Designing a nanobody against the putative oxidoreductase YxbG

The target is YxbG from Actinomycetota: MLQNKVALVTAGASGMGRAGAERFAEQGAFVYVVDRDEEATRAVVDGIREKGGQATGIVADVRDLDALKDVAGQVQREHGVLHVLYNNVGIPGAAGLDLSQEEWDALIEINARASFYLTHYLTDLLKAADGASVIFKSSSSGLVGSPWSPLYSFTKGGLIALVRSLALAFAADKIRVNAIAPGSVETPGLPGFFRASPEEVEERKQAFFAQIPMGRASQPEEVAGVALFLASDLSSYVTGITIPVDGGLTAK

The starting nanobody (VHH) is: QLQLVESGGGLVQAGGSMRLSCAASGTIENVYMGWHRQAPGKQRELVARIFDDYDFQDDSVKGRFTISRDNTKNTVYLQMNSLKVEDTAVYYCAAQLSVFEDIDFGPVDYWGQGTQVTVSS

A model of the two together, with the target as the first chain:
Amino acid sequence: MLQNKVALVTAGASGMGRAGAERFAEQGAFVYVVDRDEEATRAVVDGIREKGGQATGIVADVRDLDALKDVAGQVQREHGVLHVLYNNVGIPGAAGLDLSQEEWDALIEINARASFYLTHYLTDLLKAADGASVIFKSSSSGLVGSPWSPLYSFTKGGLIALVRSLALAFAADKIRVNAIAPGSVETPGLPGFFRASPEEVEERKQAFFAQIPMGRASQPEEVAGVALFLASDLSSYVTGITIPVDGGLTAK
Amino acid sequence: QLQLVESGGGLVQAGGSMRLSCAASGTIENVYMGWHRQAPGKQRELVARIFDDYDFQDDSVKGRFTISRDNTKNTVYLQMNSLKVEDTAVYYCAAQLSVFEDIDFGPVDYWGQGTQVTVSS
């Protein structure tokens, strides 16, 4: 579905980003895996290559805008084109309003500013593709109210508005811009904490699953399937929207 | 239940250094870990927090205190340098669950018992 296409995935070394990078490579794309974790980045790239795919790792901290310019420079030198940009990077927020200035800055810089400027620095490469797709990762917390992490919701809601604006601004350039809003997503690292407090964890899991119409969390690969749809020509007339991937959570 | 045990507090001269440790009874991966302090007659206040590779220090301690973690030991550290008399407080380790990605169960605060830090002039 992505033969001969060049893709870039931010925070591509773990979770949903890894699943997206692996899915794009499986479908024939050359994948740039951008992540700050050097060891995890190497592992994902090696795994893609072992399966006959093509990938390169770029170790970068997305809070460093000069590093993001260097990412764009590398793609320019090595391919001169970018067909798919998956802006997956983000971190959760601490609960409430009692955040240090550094925490506030970090969430804005990672969850919003990084993807904004990376898209900017890659714009000429996206135009060169003559049919590119830009994907932002929002959240169910950006679609509906959540009382727990207001700053996180602010950053993810802002991406929904940004997607609409960029979709209109880039339409004449044949660049589609969309978002994915995941709900609950299983991650490999999460169970360790829950194992330490099994009774409390089990109660919270059951209450949580009861809220989801499909009765379970998604797997990262299920989010990657929607990212693949948005990256491919199957979505050639889709731009400016946000797709909930949440088991019906926000439909109720 | 997640249990947090602080250690490393005590008496120190102004300008000195001290390291606090917080041992958790379970993994600290995907958990916001932090240090708070409460000076006599004051409200408890945030000192530092860490999540994954992202560490944050309050402006009052920035450049002097560093939070770090060791996931293999499920331990969080607060390295305190250039200590001042106004840093005198009970220091508490805290954990906040970051439950599932993009879903928020609400904060779950676990607190240690606290360790006294006293900075003498």

Numbering is sequential along each chain, with no antibody scheme. Every structure and binding effect here is computed rather than measured.

At the start, the binder's CDR2 lies against target loop residues I91 and P92 and the helix bearing E102, E103, A106 and I110. CDR1 meets target P92 to A94 and F193, while CDR3 reaches target W148, Y152 and F208. Each candidate is made from the best design so far, the parent, and swaps are always in the binder.

The first candidate has V31D in CDR1 and L97V in CDR3. With these swaps, predicted binding improves. V31 only grazes target F193, whereas D31 forms a salt bridge with target R195. Shortening L97 gives up packing on F193 for a light touch on R195. The new charge pair plausibly outweighs that loss, though the pose also shifts. This becomes the parent.

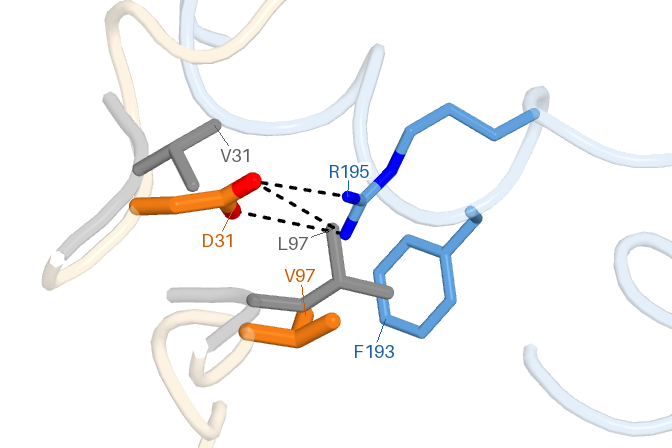
V31D and L97V near target F193 and R195, with old side chains gray, new ones orange and target residues blue. Dashes in these pictures mark polar contacts in a single prediction; the description keeps to bonds found in a majority of the models.

Next come V99L and V108L in CDR3. Honestly, this mutant looks like an improvement in the prediction. V99 packs against target W148, L99 has no steady partner, and position 108 has none before or after, so the contacts don't explain the gain. Both leucines carry forward.

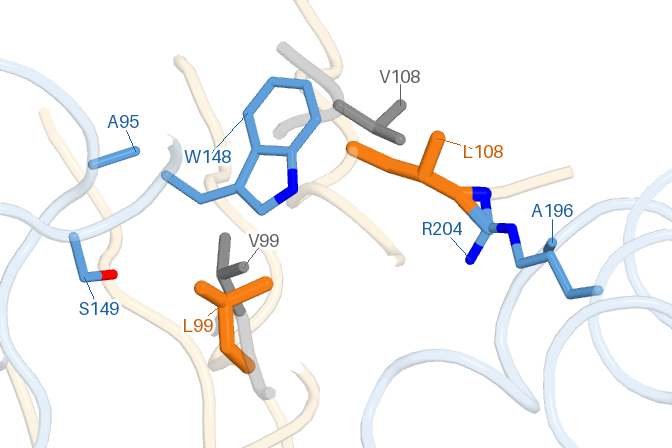
V99L and V108L, with target A95, W148, S149, A196 and R204.

The T27N, F51E, D58E and G106A variant is predicted to bind far less tightly than the parent, and is dropped. It has no reliable pose, so only the old contacts can guide us. F51 rests on target I91 and P92, T27 has a backbone hydrogen bond to target R195, and D58 and G106 skim target S100 and W148, respectively. A carboxylate on the nonpolar patch under F51 is my main suspect, but the other swaps may contribute.

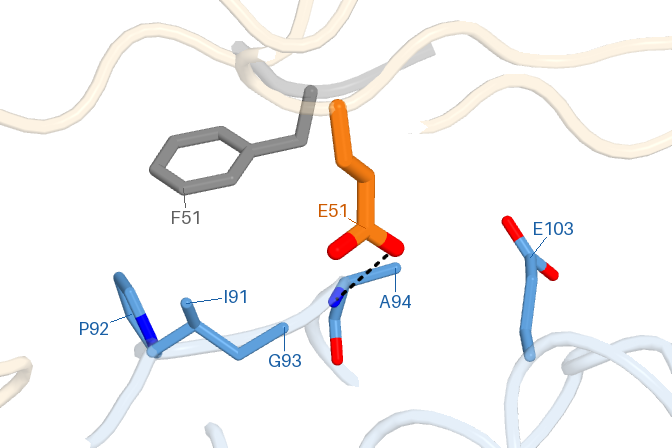
F51E beside target I91 to A94 and E103.

Now the change is Y54E with F56R, and the expected hold on the target is far looser. In the parent, Y54 lies against target R36, I91 and I110, and F56 against target E102, E103 and A106. The new charges look complementary on paper, yet the variant cannot be placed with confidence. These surfaces probably need packing more than an opposite charge. The parent stays.

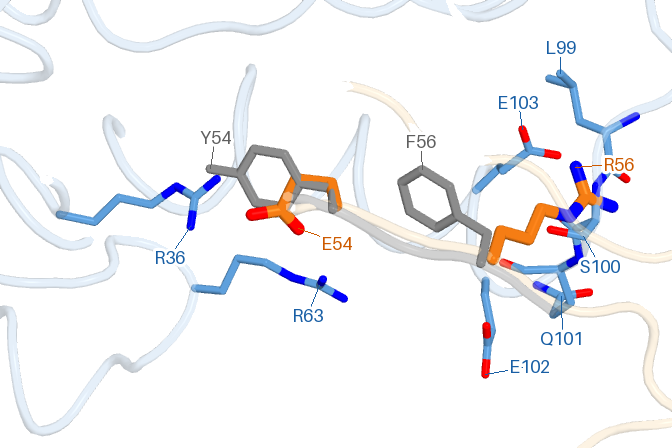
Y54E and F56R laid onto the parent's pose, near target R36, R63, E102 and E103.

Between the parent and a V97D, Y110A variant, the better predicted binder is the parent. In that model V97 has settled against target F193, while D97 only brushes F193 and nearby R195. Neither Y110 nor A110 makes a steady contact, so the likelier cost is trading a hydrophobic contact for a poorly paired charge.

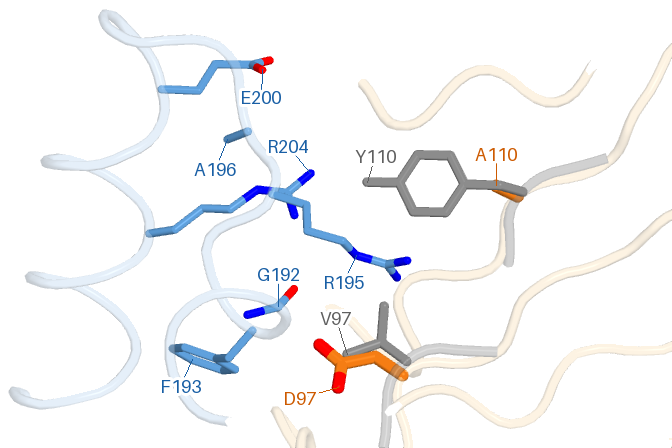
V97D and Y110A, with target F193, R195, E200 and R204.

If T27D and Y54Q were made, binding would probably be badly compromised, so neither is kept. D27 retains the backbone hydrogen bond to target R195. Q54, however, loses the tyrosine's packing and just grazes target R36, R63 and A106. Binder Y32 also lets go of target P92, and binder L46 of target S100, although binder I103 picks up target S149. This suggests that position 54 needs some hydrophobic surface.

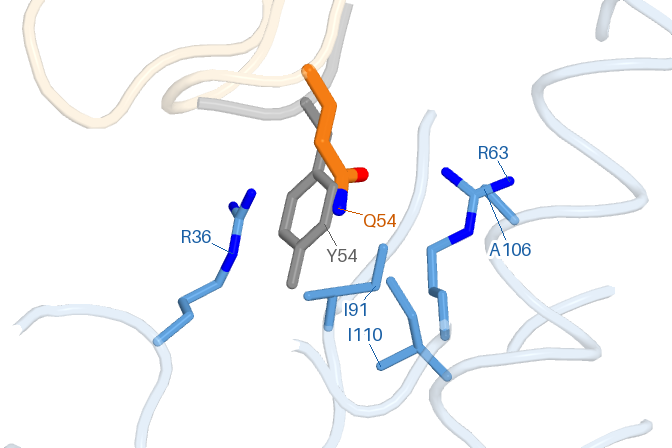
Y54Q among target R36, R63, I91, A106 and I110.

Then take F51L, S98T, E101D and F105D. Honestly, the modelled result looks like a wash. L51 covers target I91 and P92 as phenylalanine does, suggesting that a ring is optional there. T98 loses a faint contact with target P92, and D101 trades a light touch on target Y152 for others on M16, G183 and V185. Position 105 goes from grazing target W148 to resting against F208. The parent is retained.

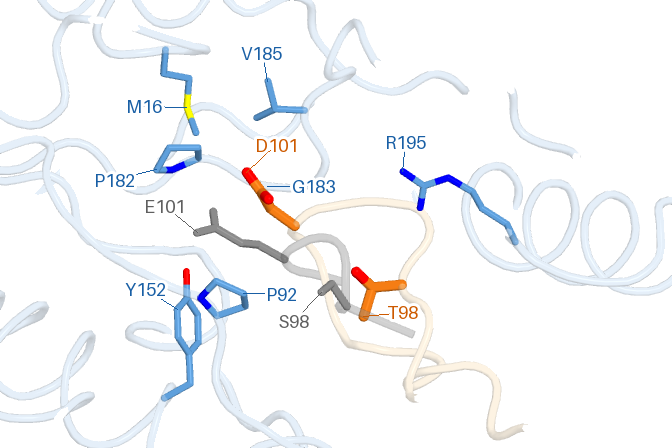
E101D and S98T, with target M16, P92, Y152, G183 and V185.

The F56H, D104H variant is computed to bind less tightly than the parent and is set aside. H56 leaves target E102 and A106, sitting against D98, S100 and E103 with a hydrogen bond to D98. Where D104 only skims target W148 and L249, H104 packs against L249 and makes backbone hydrogen bonds to target S146 and W148. Meanwhile binder R49 and Y54 lose packing on target E103 and R36, respectively. The added hydrogen bonds apparently do not repay the disturbance to CDR2.

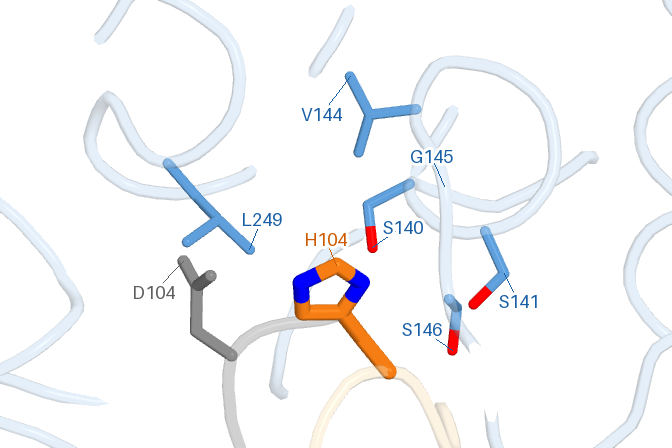
D104H near target S140, S146 and L249, with the parent laid onto the new pose.

Swap in R49K, D53G, D58N and G106K, and the predicted grip is far looser. K49 keeps the salt bridge to target E103 but loses arginine's packing on target A94 and its hydrogen bond to the target D98 backbone. G53 replaces a salt bridge to target R36 with a backbone hydrogen bond. N58 loses a slight touch on target S100, K106 leans on target W148, and binder D59 ends up near the like-charged target E102. A weakened polar network around CDR2 is a reasonable reading. The parent stands.

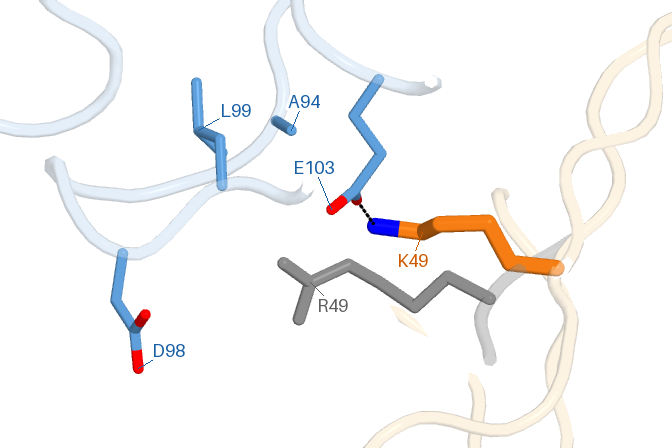
R49K with target A94, D98, L99 and E103.

Of the parent and a variant with F51Y, Y54L, Q57Y and S98W, the better predicted binder is the variant, which takes over as parent. Y51 still covers target I91 and P92, and Y57 keeps the backbone hydrogen bond to target E102. W98 packs against target A95, where serine only grazes P92. L54 touches target R36, R63, I91 and I110 only lightly, so the tyrosine is replaceable here, perhaps because leucine stays nonpolar. Binder Y32 moves its hydrogen bond from the backbone of target P92 to G93, and binder Q1 and L99 gain target S197 and R204, respectively. No single swap can take the credit.

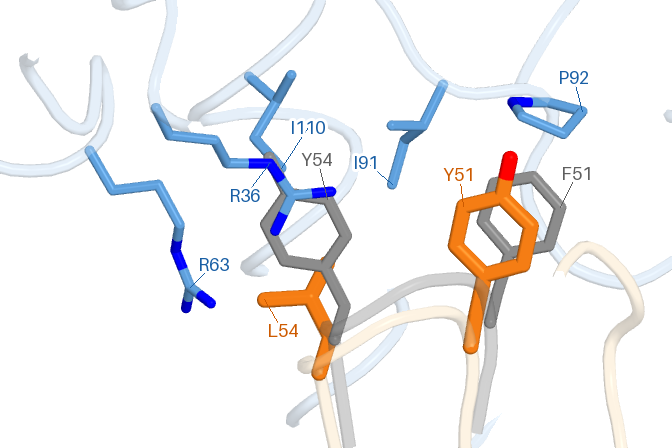
Y54L and F51Y, with target R36, R63, I91, P92 and I110.

With Y32L, F100V, D102L and D104R, binding is expected to suffer. In this parent, F100 nestles among target S184, V185, K205, F208, F209 and A217. D102 hydrogen-bonds to target S139 and Y152, and D104 to target S140 and S184. In the variant the pose shifts and those bonds vanish: V100 moves to target P92, S141 and Y152, L102 to target S184 and F208, and R104 to target Q211. L32 keeps target A94 but loses G93. CDR3 seems to lose its match to both the pocket and the hydroxyl groups beside it, and nothing carries forward.

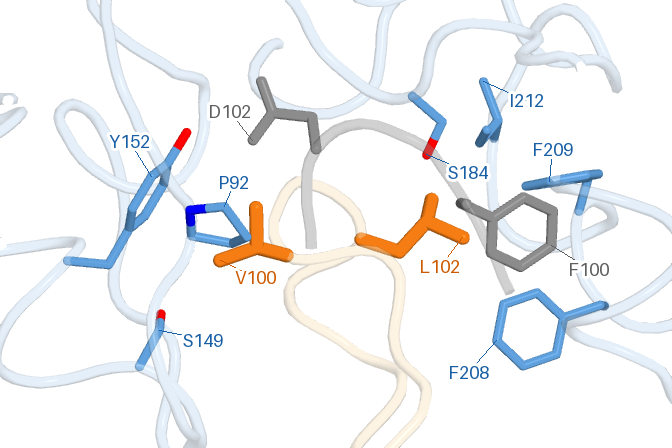
F100V and D102L near target P92, Y152, S184 and F208, with the parent laid onto the new pose.

Another candidate combines T27I, L99G, F100V and P107M. Frankly, it looks like a step backward in the prediction. G99 gives up leucine's packing on target V201, R204 and F208, and V100 reaches only S184 and F209 of the target pocket. M107 merely brushes target A95 and W148, where proline sits against A95, while I27 makes a backbone hydrogen bond to target R195. Lost hydrophobic bulk at 99 and 100 is the likely cost, and the parent remains.

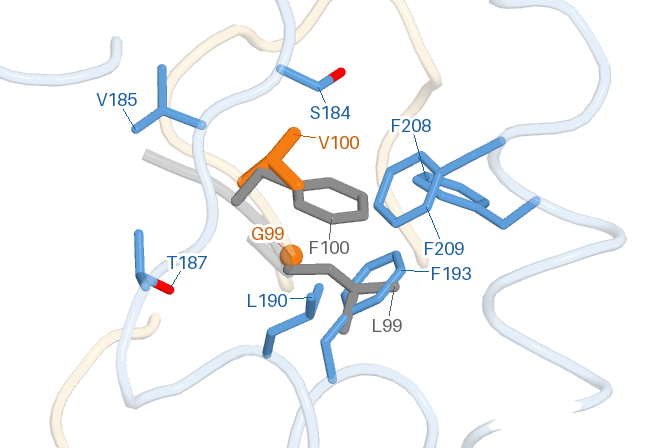
F100V and L99G, with target S184, V185, F193, F208 and F209.

The D104L, G106P variant is predicted to bind less tightly than the parent and is not kept. L104 packs against target S140, S141 and L249 and makes a backbone hydrogen bond to target W148, but its side chain cannot replace aspartate's bonds to the serines. P106 sits more closely on target W148 and F208 than glycine does. Lost polar bonds, a stiffer loop or both could outweigh the extra packing.

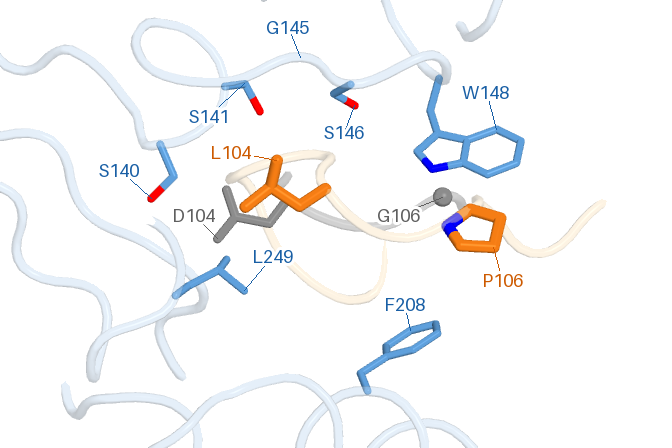
D104L and G106P, with target S140, S141, W148, F208 and L249.

With F100P and G106R, the modelled hold is looser, so the parent stays. P100 leaves the phenylalanine's pocket for target T187 and G189, while R106 packs against target W148, which glycine only skims. Binder E101 also loses its backbone pairing with target V185. Vacating the pocket and constraining the backbone probably both hurt.

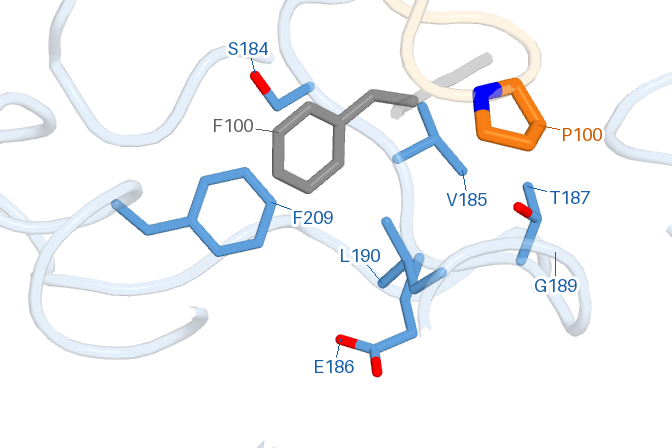
F100P near target S184, V185, T187, G189 and F209.

The best design overall comes from the tenth candidate and is predicted to bind far better than the start. It carries V31D, F51Y, Y54L, Q57Y, L97V, S98W, V99L and V108L.

Its sequence is: QLQLVESGGGLVQAGGSMRLSCAASGTIENDYMGWHRQAPGKQRELVARIYDDLDFYDDSVKGRFTISRDNTKNTVYLQMNSLKVEDTAVYYCAAQVWLFEDIDFGPLDYWGQGTQVTVSS

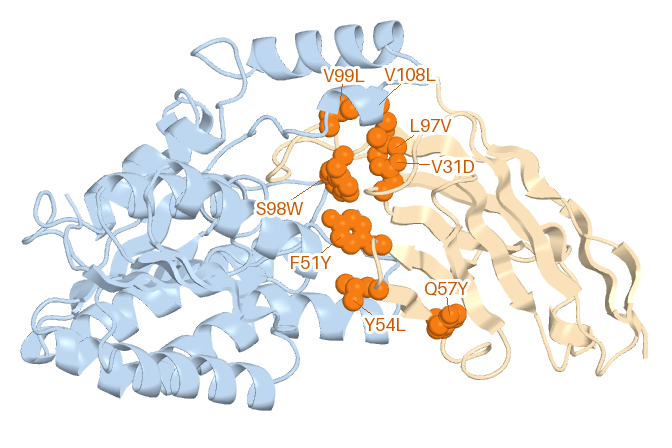
The whole final complex, with the target pale blue, the binder pale orange and side chains that differ from the start as orange spheres.

So what does this target want? Every candidate combines swaps, so preferences at single positions are inferences. In CDR2, the predictions favor a hydrophobic or aromatic side chain at 51 over target I91 and P92, tyrosine or leucine at 54, and phenylalanine at 56 against the target helix. Around these they favor R49 paired with target E103 and aspartates at 52 and 53 facing target R36, with CDR1's Y32 on target G93 and A94.

In CDR3, they favor hydrophobic residues at 97 to 99, a large aromatic at 100 beside target F208 and F209, and aspartates at 102 and 104 for the target's serines and Y152. Glycine is the safer choice at 106. They argue against charge at 51, 54, 56 or 97, against shrinking 99 or 100, and against trading the short hydrogen-bonding side chains at 102 and 104 for bulk.